# An antibody Fv on an acidic face of Immunity protein 51

The binder covers a patch of strands, loops and helix on Immunity protein 51 from Actinomycetes. The surface is rich in aspartate and glutamate, with tyrosines and small nonpolar residues among them.

Target sequence: MDGVEVAEIAPGEYSLSLAAGTTDVDDVISELGHEPNGYFWEGIVELLVRSEAPTLEGRFSSDPEAGAFYATSTDRNALDDLAVLLHAVAADGHRLRRLVKFAEANGFEFDD

Starting Fv: VH: EVQLQQSGAELVKPGASVKLSCTASGFTSTNYDMHWVKQRPEKGLEWIGRIYPSNGRTKYDPKFQDKATITADTSSNTAYLQLSSLTSEDTAVYYCAGTVSTGMDYWGQGTTLTVSS VL: DIQMTQSPASLSASVGETVTITCRASGNLKNHLAWYQQKQGKSPQLLVYNADILKDGVPSRFSGSGSGTQYSLKINSLQPEDFGSYYCQHDSFPYTTFGGGTKLEIK

Co-folded model of the target and the binder:
Amino acid sequence: MDGVEVAEIAPGEYSLSLAAGTTDVDDVISELGHEPNGYFWEGIVELLVRSEAPTLEGRFSSDPEAGAFYATSTDRNALDDLAVLLHAVAADGHRLRRLVKFAEANGFEFDD
Amino acid sequence: EVQLQQSGAELVKPGASVKLSCTASGFTSTNYDMHWVKQRPEKGLEWIGRIYPSNGRTKYDPKFQDKATITADTSSNTAYLQLSSLTSEDTAVYYCAGTVSTGMDYWGQGTTLTVSS
Amino acid sequence: DIQMTQSPASLSASVGETVTITCRASGNLKNHLAWYQQKQGKSPQLLVYNADILKDGVPSRFSGSGSGTQYSLKINSLQPEDFGSYYCQHDSFPYTTFGGGTKLEIK
């Protein structure tokens, strides 16, 4: 909820946004050796879709930046579902830490 | 202090290619996007695209997708804009600009490209 | 794509006057809008980001406002150094887009 927003940006077109520096887990991300930027959060989104919400695959496009993560879709429900998942990770440093460590142990590389 | 130093003016013939450069100094981290912006005489600003130099990821405005190629050299803090198949419509000033969080905070001095037969 | 319509295209004003430049978008920008000043022969410079936040060092006579699809840049008590061109920019989705610009000239 905080920091993760979904809005209609044009008729029938929706955007999810998460600005860098707006989450309770930013310090955890830095402790793990990562930059809490849009590229890191794109990686988290990729991991969440693969492991927890495969029904979201292909339903949105990612547009990361150094200062923010963005996702876009004509499917508001897909972005709302993604926002719930992202909010949960952004509010839980223990879950974030476990997700990142497991993913890297299995060869995942963040582009942050 | 962040500075973006661009390469010098270019005079080229139609059909050629050119590669413009933008060297960054003074950033406190590698976490910034580098943009390229076109400004034709008495025209407004047009965004060409951006690169995240740390990983080489790019994004382009669709109208420049087949005209422009943006690259970066991680060792020299230099971003490049290559323009191909030059025409008179490519005559413009080209700026690089850096973004750390929001907005283009830092701008190079601009490079004038003239395409003339 | 979100289209940006900036108005007026040109404006003549005297030192000491107050002017307002507007930027209208075809969709909700969620305050992801910046304002730039470009003096003749110089690079653009960021004035305002996130619709209403002044960049450090920008004089307080500049202010940004607006939300949704309509945004404004107000310049109180114009000074000689304020003449030049002004651009709005949508900077979040899907591509960044500049408005057409406003040329502010001395009357």

Structures and binding outcomes alike are computed, not measured. Each mutant is built on and compared with the reference, the best design so far. Binder residues are marked VH or VL, and unmarked residues belong to the target. Numbering is sequential along each chain.

## 1. VH position 100

VH p.Val100Thr leaves predicted binding essentially unchanged, and the reference stands. Both similarly shaped side chains only graze Ala66 and Gly67 from CDR-H3, so the added hydroxyl probably has little to engage. VH Asn31 stops packing against Glu35, at no evident cost.

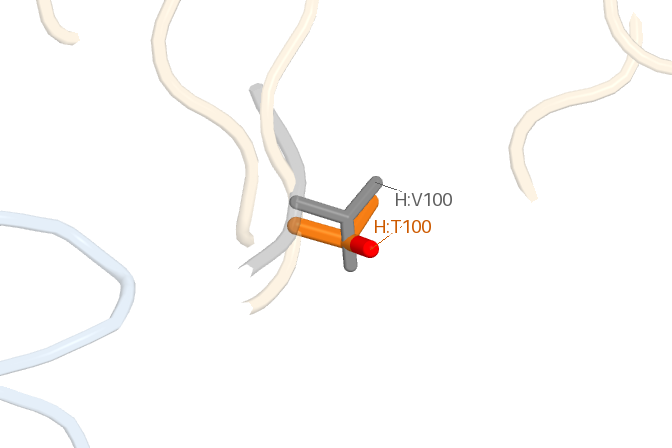
VH p.Val100Thr, with the old side chain gray and the new one orange; target residues, blue in these close-ups, are too distant to appear here. Here and below, any dashes link polar atoms that lie close in one sampled model; the text goes by what most predictions agree on, which may be fewer bonds.

## 2. VH position 33 and VL position 93

VH p.Asp33Ser/VL p.Phe93Gly comes out far behind in the prediction and is dropped. In the reference, VH Asp33 of CDR-H1 hydrogen-bonds to Tyr39 and the Ala66 backbone, while VL Phe93 of CDR-L3 rests on Thr72. The mutant cannot be placed reliably, and this pair alone cannot show which edit is responsible.

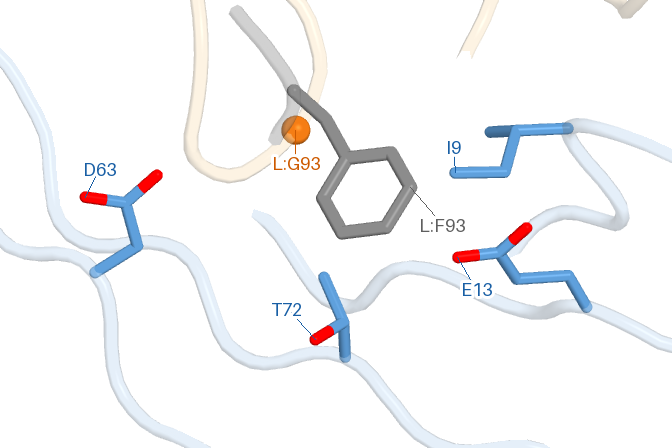
VL p.Phe93Gly, laid onto the reference's pose, with Ile9, Glu13, Asp63 and Thr72.

## 3. VH position 52

VH p.Tyr52Gly is predicted to weaken binding sharply and is discarded. The CDR-H2 tyrosine lies against Tyr39, Ala66 and Asp112, and hydrogen-bonds to Asn37 and the Asp112 backbone. With glycine, no dependable binding mode emerges, plausibly because the ring's packing is gone.

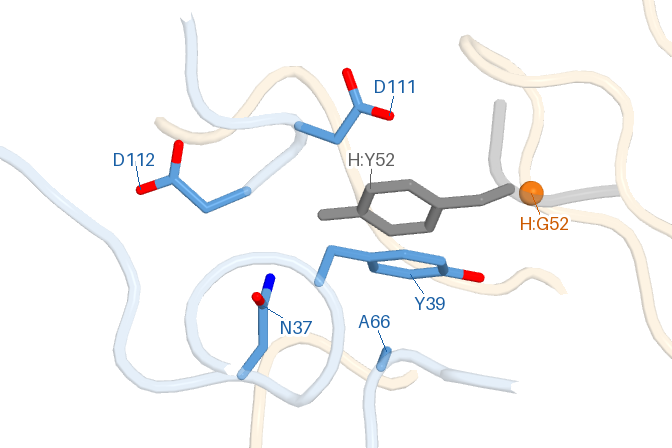
VH p.Tyr52Gly with Asn37, Tyr39, Ala66, Asp111 and Asp112.

## 4. VH position 52 and VL position 32

VH p.Tyr52Val/VL p.His32Trp is predicted to diminish binding greatly, so neither edit is kept. Valine replaces the flat ring with a short branch, while tryptophan enlarges a CDR-L1 residue that only brushes Tyr70. Lost packing, crowding or both could explain why the modelled complex becomes uncertain.

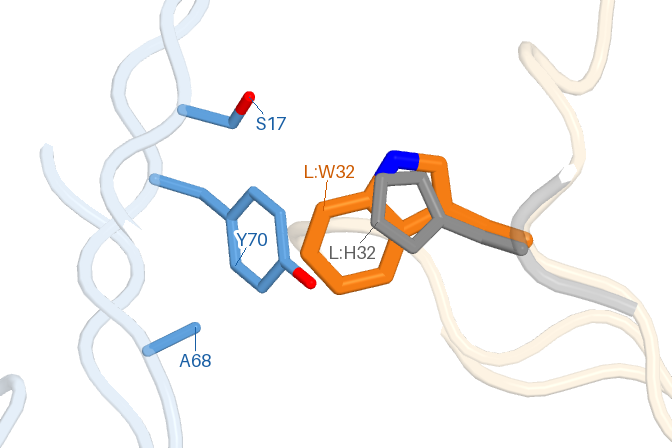
VL p.His32Trp, laid onto the reference's pose, with Ser17, Ala68 and Tyr70.

## 5. VH position 50

VH p.Arg50Glu falls far behind in the prediction and is set aside. The CDR-H2 arginine forms salt bridges with Asp63 and Glu65 and a hydrogen bond to the Pro64 backbone. Glutamate would face those acids with a like charge, and repulsion is a likely reason that the mutant has no trustworthy placement.

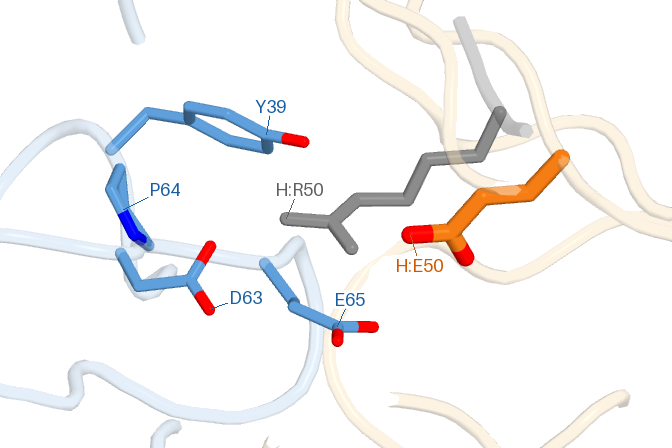
VH p.Arg50Glu with Tyr39, Asp63, Pro64 and Glu65.

## 6. VL positions 91 and 93

VL p.Asp91His/p.Phe93Gly is predicted to strengthen binding and becomes the reference. VL Asp91 merely skims Glu65, whereas the histidine hydrogen-bonds through its backbone to Tyr70. Glycine gives up the phenylalanine's contact with Thr72, and neighboring VL Pro94 now packs against Thr72 and Asp63. Removing an acid and a bulky ring may let CDR-L3 settle better, though the credit cannot be divided.

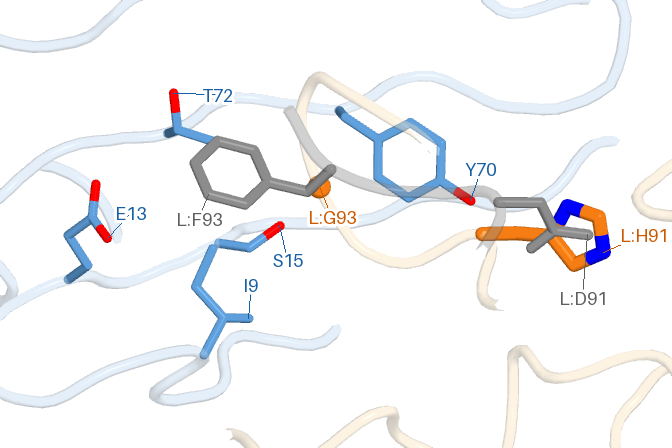
VL p.Asp91His/p.Phe93Gly with Ile9, Glu13, Ser15, Tyr70 and Thr72.

## 7. VL position 92

VL p.Ser92Gly comes out ahead in the prediction and is carried forward. Serine lightly touches Ile9 and Tyr70, glycine only Tyr70, and the salt bridge from VH Lys59 to Asp63 disappears. These contacts do not explain the gain, although extra backbone freedom in CDR-L3 might.

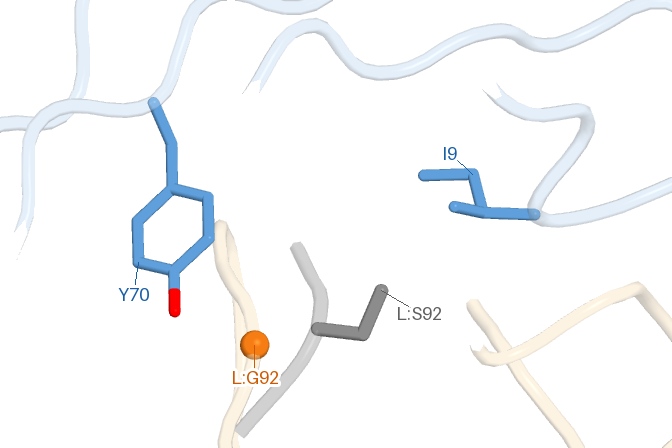
VL p.Ser92Gly with Ile9 and Tyr70.

## 8. VH position 33

VH p.Asp33Glu is predicted to weaken binding severely and is not retained. Aspartate packs on Ala66 and bonds to its backbone and to Tyr39, despite lying near the like charge of Glu65. Glutamate keeps the charge but yields no credible complex, suggesting that these hydrogen bonds depend on exact reach.

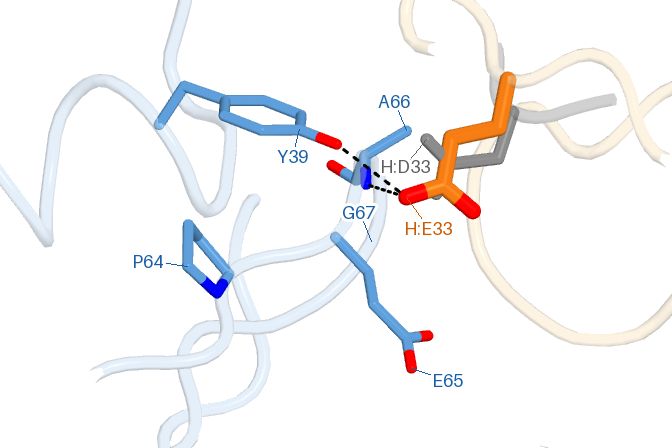
VH p.Asp33Glu with Tyr39, Pro64, Glu65, Ala66 and Gly67.

## 9. VH position 100

VH p.Val100Thr, now on the updated reference, again comes out level in the prediction and is not adopted. Either residue sits at the fringe of Ala66 and Gly67, apparently too remote for its polarity to matter.

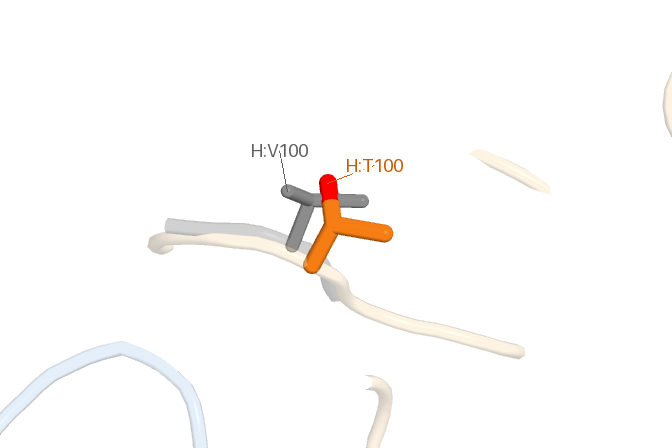
VH p.Val100Thr, with no target residue near enough to draw.

## 10. VL position 93

VL p.Gly93Trp is predicted to diminish binding, so glycine stays. Where glycine makes only glancing contacts, the indole packs against Ile9, Ser15, Tyr70 and Thr72. VL His32 also meets Tyr70 and VH Lys59 regains Asp63, but VH Tyr52 loses its packing on Ala66. Bulk here may shift the Fv at the expense of its VH contacts.

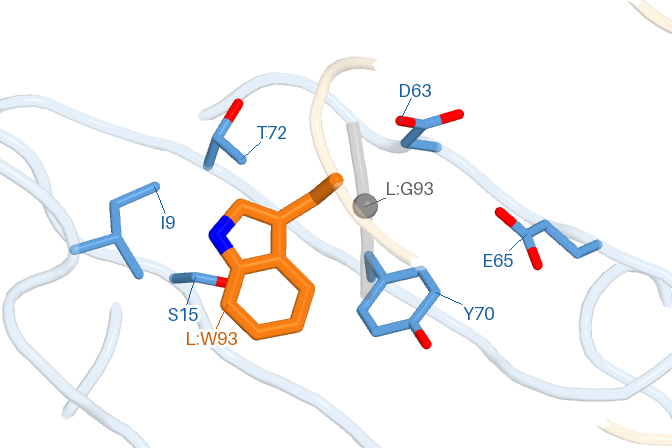
VL p.Gly93Trp with Ile9, Ser15, Asp63, Glu65, Tyr70 and Thr72.

## 11. VH position 33

VH p.Asp33Ser alone comes out far behind in the prediction and is dropped. Serine removes the like charge near Glu65, but is probably too short to replace aspartate's bonds to Tyr39 and Ala66, and the binding mode is left unresolved. This edit could therefore account for mutant 2's result.

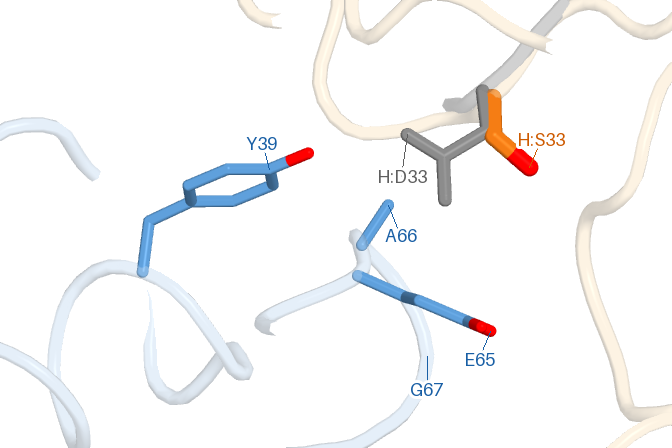
VH p.Asp33Ser, laid onto the reference's pose, with Tyr39, Glu65, Ala66 and Gly67.

## 12. VH position 52

With VH p.Tyr52Trp, binding is predicted to weaken greatly, and the reference stands. Tryptophan packs on Asn37, Tyr39 and Ala66 and bonds to the Asp111 backbone, but lacks tyrosine's hydrogen bonds to Asn37 and Asp112. VH Asn31 loses contacts with Glu35 and Asn37, and VH Asn55 its bond to Asp111. The larger ring seems to displace its neighbors, and new contacts from VH Arg57 and VH Lys59 do not compensate.

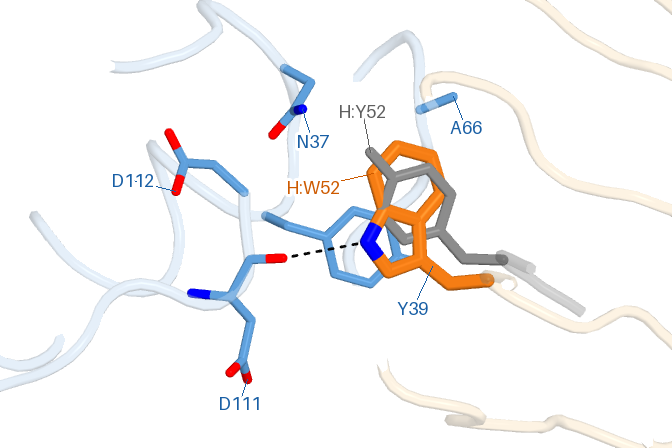
VH p.Tyr52Trp with Asn37, Tyr39, Ala66, Asp111 and Asp112.

## 13. VL position 30

VL p.Lys30Glu makes no appreciable difference to predicted binding and is not kept. The CDR-L1 lysine leans on Ala7, and glutamate on both Ala7 and Ile9. Neither forms a salt bridge, so the sign of the charge appears unimportant here.

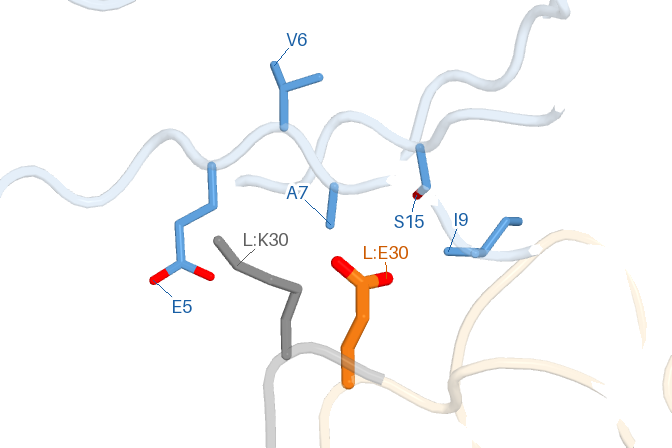
VL p.Lys30Glu with Glu5, Val6, Ala7, Ile9 and Ser15.

## 14. VL position 30

VL p.Lys30Val is predicted to boost binding, giving a new reference. Valine keeps lysine's contact with Ala7 and also packs against Glu5. A compact nonpolar group may suit this strand better than a long, charged one of either sign, which is costlier to immobilize and strip of water.

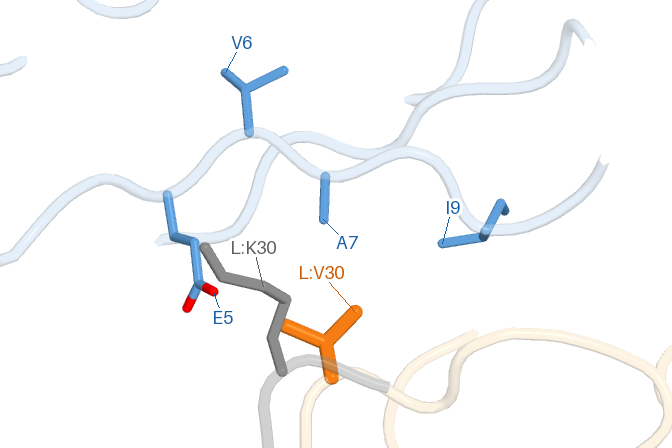
VL p.Lys30Val with Glu5, Val6, Ala7 and Ile9.

## 15. VH position 52

VH p.Tyr52His comes out about even in the prediction, so tyrosine remains. Histidine preserves the packing on Tyr39 and Ala66 but loses the Asn37 hydrogen bond and the Asp112 contact. Meanwhile, VH Asn31 gains contacts with Ala66 and VH Asn55 packs on Asp111. A single aromatic ring thus seems to matter more than tyrosine's hydroxyl.

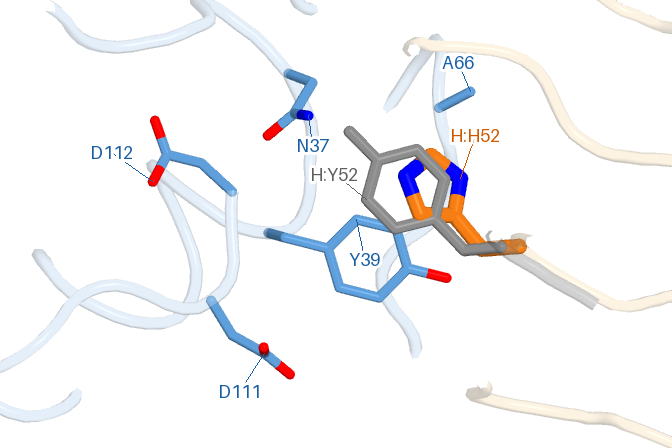
VH p.Tyr52His with Asn37, Tyr39, Ala66, Asp111 and Asp112.

## 16. VH position 59 and VL position 94

VH p.Lys59Ser/VL p.Pro94Thr comes out behind in the prediction and is discarded. In this reference the CDR-H2 lysine again pairs with Asp63, whereas serine makes no lasting target contact. Threonine, like proline, only grazes Asp63. The missing salt bridge or a less rigid CDR-L3 could be responsible.

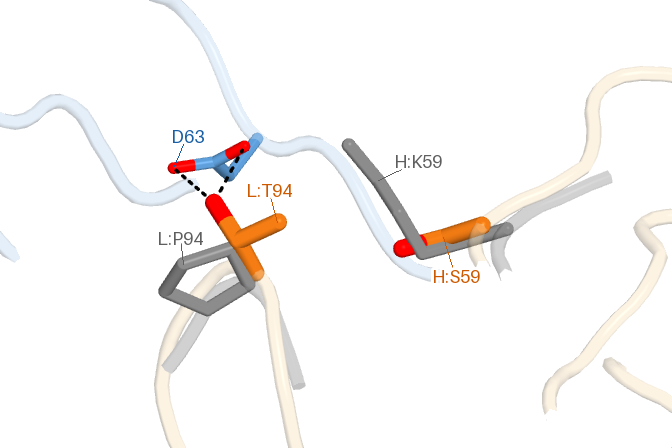
VH p.Lys59Ser/VL p.Pro94Thr with Asp63.

## What the target wants from a binder

The best design is mutant 14, carrying VL p.Lys30Val/p.Asp91His/p.Ser92Gly/p.Phe93Gly with VH unchanged. It comes out far ahead of the start in the prediction, and its interface is modelled with confidence.

Final Fv: VH: EVQLQQSGAELVKPGASVKLSCTASGFTSTNYDMHWVKQRPEKGLEWIGRIYPSNGRTKYDPKFQDKATITADTSSNTAYLQLSSLTSEDTAVYYCAGTVSTGMDYWGQGTTLTVSS VL: DIQMTQSPASLSASVGETVTITCRASGNLVNHLAWYQQKQGKSPQLLVYNADILKDGVPSRFSGSGSGTQYSLKINSLQPEDFGSYYCQHHGGPYTTFGGGTKLEIK

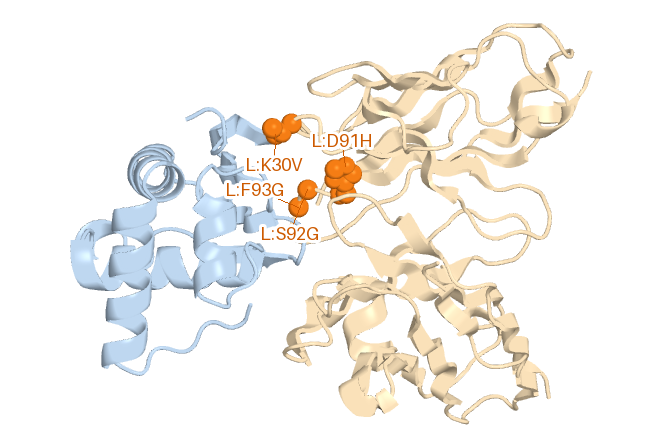
The final complex, with the target pale blue, the binder pale orange and the side chains that differ from the start as orange spheres.

The predictions favor a basic CDR-H2 facing the target's acids: VH Arg50 against Asp63 and Glu65, VH Lys59 against Asp63, and the untested VH Arg57 against Glu42 and Asp111. They also favor aspartate at VH 33, bonded to the Ala66 backbone, and tyrosine or histidine at VH 52, lying on Tyr39 and Ala66.

On VL, they favor valine at 30 and glycine at 92, along with histidine at 91 and glycine at 93 as a pair. In the final model, VL Asn28 also bonds to the backbone of Glu8 and Ile9, and VL His32 packs on Tyr70.

The predictions argue against an acid at VH 50, a longer or shorter side chain at VH 33, glycine at VH 52, and tryptophan at VH 52 or VL 93. On this surface, fit appears to count for more than added bulk.